# Side-chain changes in a minibinder against an ASCH domain protein

The target is an ASCH domain-containing protein from a viral metagenome.

Target sequence: MMQISFSWTTPALFVEDLALRKSETRRDWKAKHAAKFRNGALVQAWDKQARFGGKKVAIIRLTKDPYQEPLCDIPGNAWYREGFEYLQRMCLRVDGVTPWELWSSWKLSDETMWVVEFELVQDLREDIQATEYATPLMVFK

Starting binder sequence: MSEEKRRLIRIARAIIDYLLKLEHELDMAADGGDSEEVRQMKKILRRAVKFLKAFIRQLLNDQ

Folding the sequences together gives this model.
Amino acid sequence: MMQISFSWTTPALFVEDLALRKSETRRDWKAKHAAKFRNGALVQAWDKQARFGGKKVAIIRLTKDPYQEPLCDIPGNAWYREGFEYLQRMCLRVDGVTPWELWSSWKLSDETMWVVEFELVQDLREDIQATEYATPLMVFK
Amino acid sequence: MSEEKRRLIRIARAIIDYLLKLEHELDMAADGGDSEEVRQMKKILRRAVKFLKAFIRQLLNDQ
């Protein structure tokens, strides 16, 4: 079973509101790696790589074969499907930048990325403390 | 690089950020697709962003 690490966007995988739930990710993959993923494949979602103390937090299913898309052509609805609306509302950062800052950098990028679309199959978080992978910025006061 | 060029780059980046916010507002308001007028506005916004991006690139390359 293939793995995808979500890191800072992990909280968005589990949002109850399907309109805000993360259902796609953009990855700078080589074509050989992207070819290992197929529509209908079950994939392990990790909150970071295992060598950094990551845990398997979900099983997801791909809903399409991965496809390439220029980052600057990202459709407007991907703001929701990437989970950025949820992360923005919760004041959560993605690797030190806001969701808007990341989105803006993508709109301005010359890069082409692999788009992976998926649905949540199983939540495995029962043994994970809420504070281990998602804390709103205001909690650190 | 001159202080004037740094100032122009900061201004251009601020304009770009605002234009991207306007495009995003149009996306958030769409309830089933864009009207022809909204599509034309988005096209205008994206062209302005491309122009300003090229302008910044020229200033950065103009040693």

All structures and binding outcomes described here come from computation, not from experiment.

## 1. H24F

H24, on the binder's first helix, rests against target W79 and W100. With phenylalanine in its place, the mutant is expected to be a stronger binder and becomes the current lead. F24 touches the same tryptophans, while binder M28 gains contact with target G76 and binder R46 forms a salt bridge with target D73. A nonpolar ring probably suits the tryptophans better than a polar imidazole does.

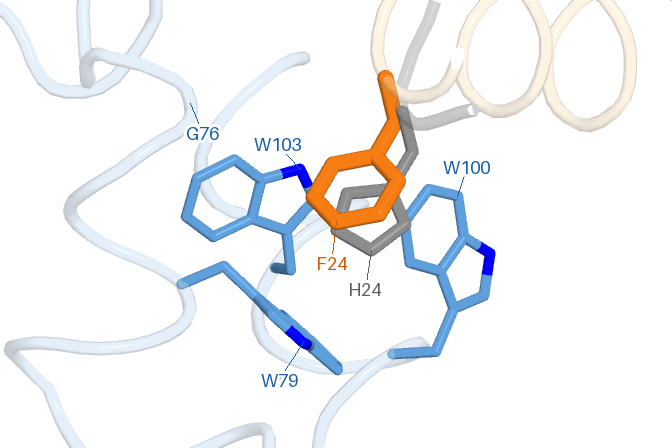
H24F beside target W79 and W100, with the old side chain gray, the new one orange and target residues blue. These views use one predicted model apiece and draw its polar contacts as dashes; the text goes by what most predictions agree on, which may be fewer bonds.

## 2. E23K

Binder E23, also on the first helix, forms a salt bridge with target K107. Reversing its charge is predicted to destabilize the complex greatly, and the change is dropped. The mutant cannot be placed reliably on the target, plausibly because an attractive pair has become two repelling lysines.

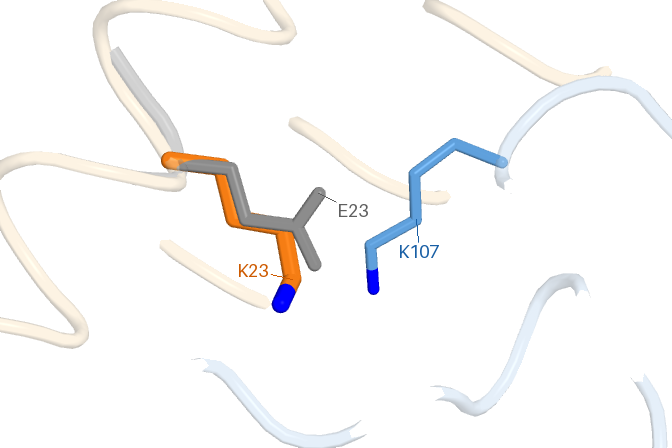
E23K beside target K107.

## 3. I16M/K21Q/D27N/R46Y

On the binder's first helix, I16, K21 and D27 touch target L108, W100 and G76, respectively. On its second, R46 hydrogen-bonds to the backbone of target C72, pairs with target D73 and lies near target K107. The combination is strongly disfavored by the calculation and is discarded. No dependable binding geometry emerges, and the loss cannot be assigned to any one change.

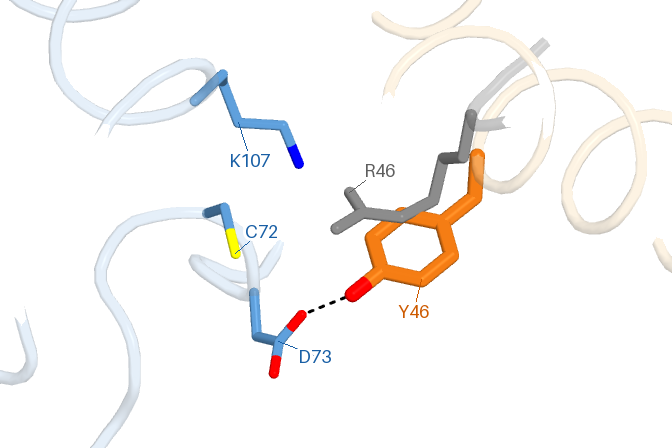
R46Y with target C72, D73 and K107.

## 4. D27R

Binder D27 sits against G76 in a target helix. The predicted effect of arginine here is strongly negative, so aspartate stays. The binder's position becomes uncertain. Glycine lets a partner approach the backbone closely, and a long, positive side chain may fit poorly there.

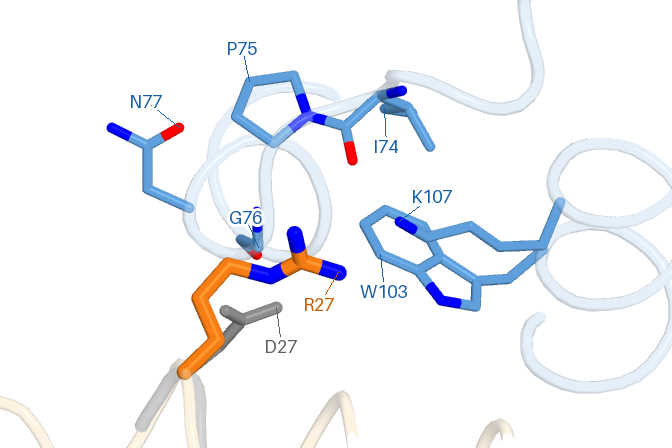
D27R laid onto the earlier design's pose, near target G76, N77, W103 and K107.

## 5. K53H

K53, on the binder's second helix, hydrogen-bonds to the backbone of target L108 and forms a salt bridge with target D110. Histidine is predicted to strengthen binding and is carried forward. H53 lies against L108 without either polar interaction, and the bridge from binder R46 to target D73 also disappears. A compact ring beside the leucine may be worth more than polar links that compete with water and restrain a flexible lysine.

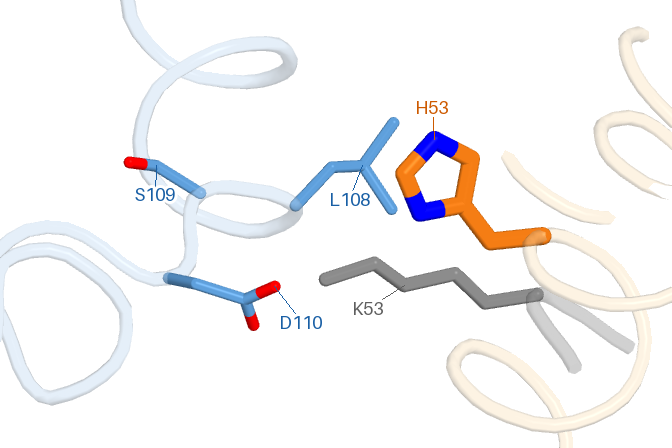
K53H beside target L108, S109 and D110.

## 6. N61A

N61, near the end of the binder's second helix, has no persistent contact with the target. Predicted binding is essentially unchanged by alanine, and the current lead keeps N61. A61 likewise finds no partner, which probably explains the tolerance.

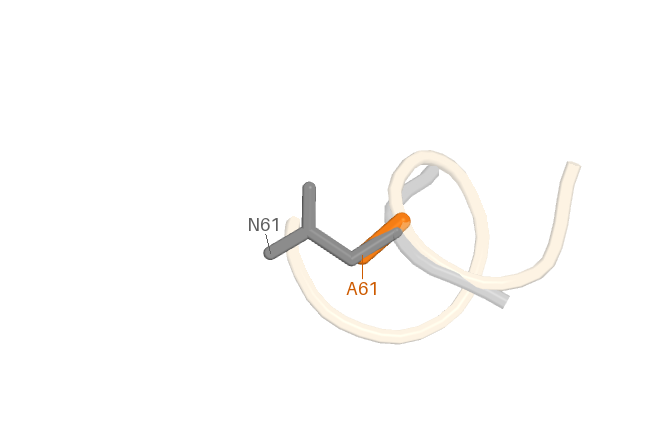
N61A, with no target residue close enough to draw.

## 7. K21R/D34G/V49I/Q58R

Binder K21 lies against target W100, and V49 on the binder's second helix grazes target L108. Binder D34, in the loop, and Q58, on the second helix, make no lasting contact. Together the changes are favored by the calculation, and all four enter the current lead. R21 still meets W100, I49 only brushes L108, and G34 and R58 remain unengaged. These contacts do not explain the gain or single out its source.

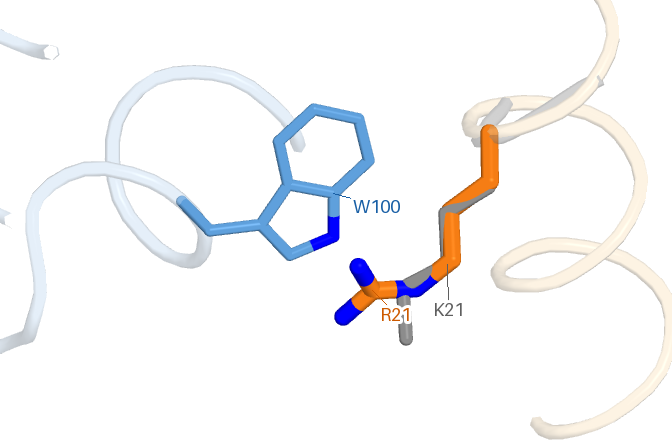
K21R beside target W100.

## 8. Y18I/F24H/M41I/H53K

Binder F24 touches target W79 and W100, and binder H53 touches target L108, whereas binder Y18 and M41 have no regular target partner. This mutant is expected to be a weaker binder and is set aside. H24 still meets the tryptophans, and K53 touches L108 while recovering its backbone hydrogen bond and its bridge to target D110. Binder L20 and M28 gain contact with target L108 and Y80, respectively. Undoing two earlier gains is the likely cause, although the isoleucines may contribute.

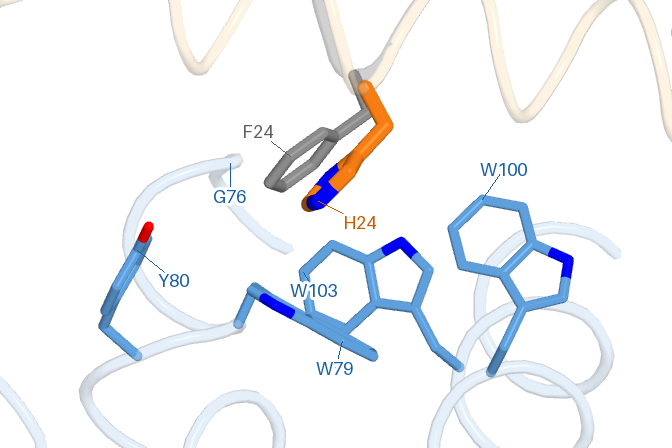
F24H among target W79, Y80, W100 and W103.

## 9. R10E/E37R/R39I/H53K

Of these binder residues, only H53 consistently touches the target, at L108. The set is predicted to weaken binding and is not kept. K53 contacts L108 and hydrogen-bonds to its backbone, but binder R57 loses its bridge to target D110. Binder L20 trades target W100 for L108, and binder F24 gains target W103. Losing H53 again fits the decline, but the other changes also redistribute charge, and their effects cannot be separated.

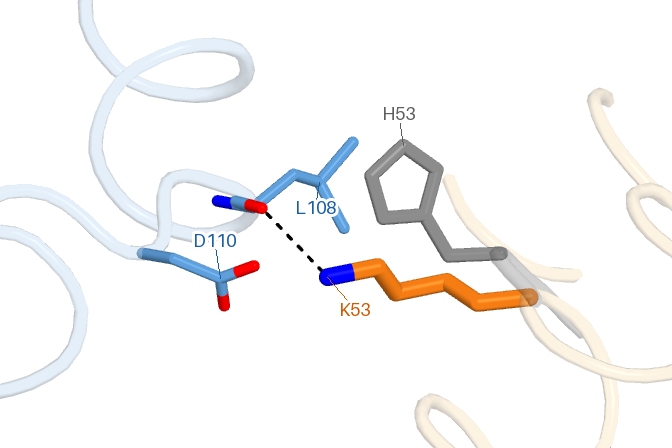
H53K beside target L108 and D110.

## 10. E23N

A shorter, neutral amide replaces the binder glutamate that pairs with target K107. The predicted effect is negative, and E23 remains. N23 hardly reaches K107, binder R46 loses its hydrogen bond to that lysine's backbone, and binder R57 loses its bridge to target D110. The penalty is milder than for E23K, consistent with removing an attraction without adding a repulsion.

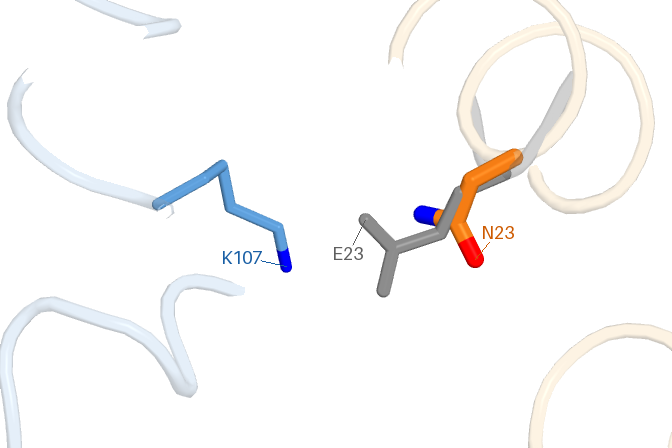
E23N beside target K107.

## 11. D17A/L20I/R21H/E23F

All four changes fall on the binder's first helix. D17 hydrogen-bonds to target W100, R21 leans on the same tryptophan, L20 nestles among target W100, S104 and K107, and E23 pairs with that lysine. The mutant is expected to be a much weaker binder and is rejected. It has no reliably modelled placement. Removing the hydrogen-bonding and salt-bridging carboxylates is a plausible cause, though no change is tested alone.

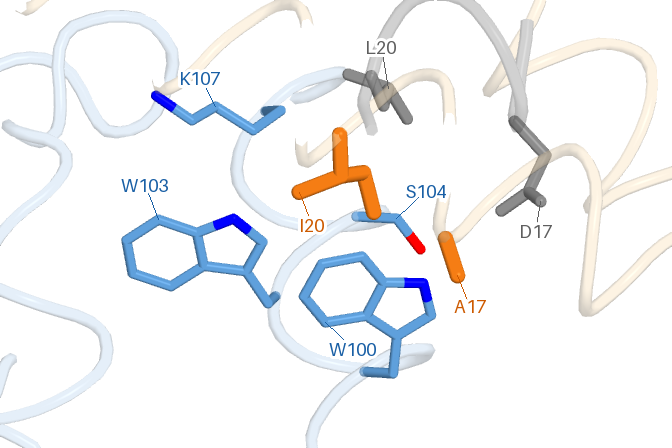
L20I and D17A with target W100, W103, S104 and K107.

## 12. H53V

The ring of binder H53 rests on target L108. Valine here is disfavored by the calculation, leaving the current lead as it is. V53 makes only glancing contact with L108, and binder L20 shifts its contact from target W100 to L108. Valine is probably too short to replace the ring, and its branching is less suited to a helix.

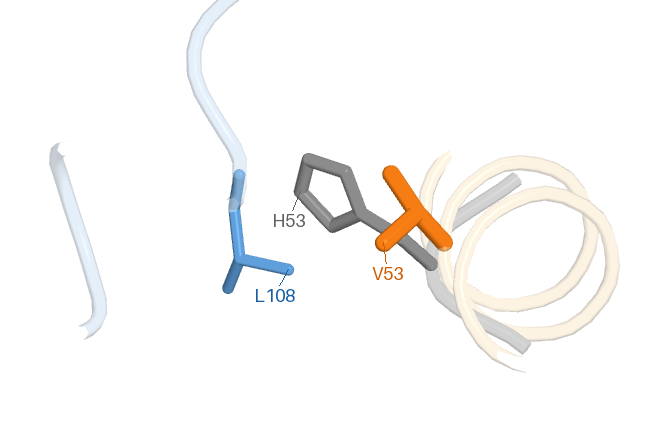
H53V beside target L108.

## 13. L20F

Binder L20 fits against target W100, S104 and K107. Enlarging it to phenylalanine is predicted to weaken binding sharply, so leucine is retained. F20 keeps those partners and adds target L108, but binder I16 loses L108 and binder R57 loses its bridge to target D110. The bulky ring may wedge the surfaces apart at its neighbors' expense.

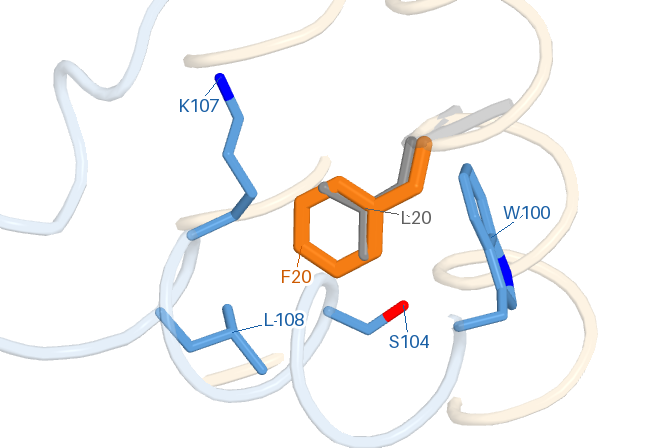
L20F among target W100, S104, K107 and L108.

## 14. D27Y

Tyrosine replaces the binder aspartate that adjoins target G76. The change is predicted to destabilize the complex severely and is not adopted. Y27 still touches G76, but binder M28 loses that glycine and binder L20 loses target W100. Together with D27R, this suggests that the site has little room, prefers a negative charge, or both.

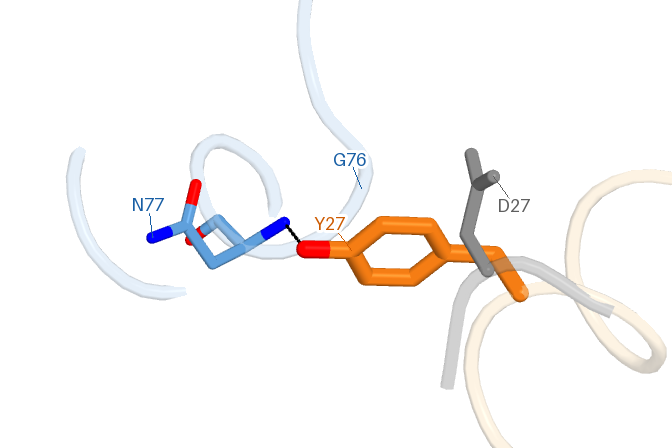
D27Y beside target G76 and N77.

## 15. H53F

Binder H53, against target L108, is exchanged for a larger, nonpolar ring. The predicted effect is negative, and histidine stays. F53 maintains contact with L108, while binder L20 loses target W100. Since lysine, valine and phenylalanine all fall short, histidine's particular combination of size, flatness and polarity may be what suits this site.

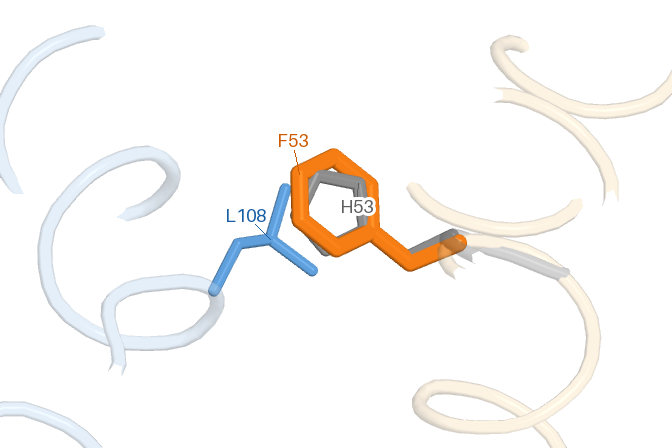
H53F beside target L108.

## 16. R46I

In the current lead, binder R46 hydrogen-bonds to the backbone of target K107, despite that lysine's nearby positive charge. Isoleucine is heavily disfavored by the calculation and is not retained. I46 makes no sustained contact, binder L20 loses target W100, and binder F24 gains target G76 and W103. Arginine's reach and hydrogen bonding apparently outweigh the repulsion.

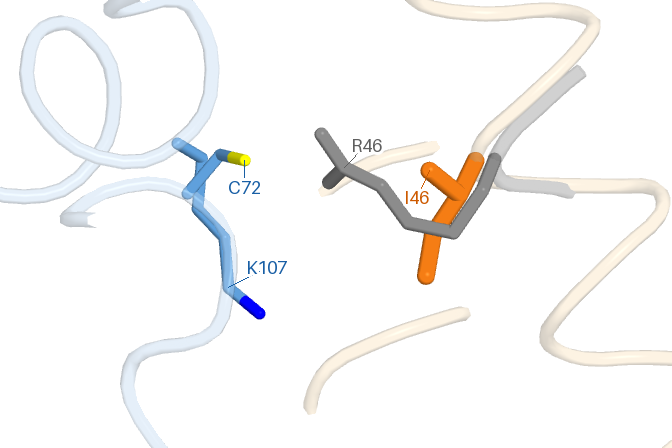
R46I with target C72 and K107.

## What the target wants from a binder

The best design overall is mutant 7, which carries K21R/H24F/D34G/V49I/K53H/Q58R relative to the start. It is expected to be a much stronger binder than the starting design, and its interface is modelled with confidence.

Final binder sequence: MSEEKRRLIRIARAIIDYLLRLEFELDMAADGGGSEEVRQMKKILRRAIKFLHAFIRRLLNDQ

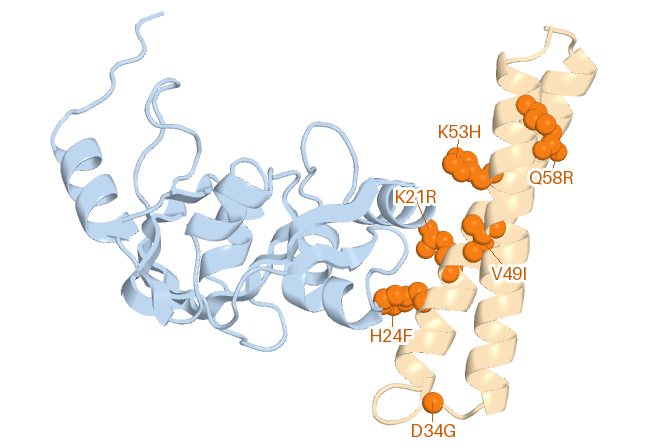
The final complex, with the target pale blue, the binder pale orange and side chains that differ from the start as orange spheres.

On the binder's first helix, the predictions favor phenylalanine at 24 against target W79 and W100, leucine at 20 among target W100, S104 and K107, glutamate at 23 opposite K107, and a small, acidic aspartate at 27 beside target G76. Binder I16, D17, R21 and M28 complete this face, although none is tested alone.

On the second helix, they favor arginine at 46 to reach the target backbone and histidine at 53 against target L108. Binder R57 pairs with target D110, a bridge that several disfavored mutants lose.

The calculations argue against bulky replacements at binder positions 20 and 27, removing or reversing the charge at 23, a short nonpolar residue at 46, and lysine, valine or phenylalanine at 53. An added contact appears to be worth little when it disturbs those around it.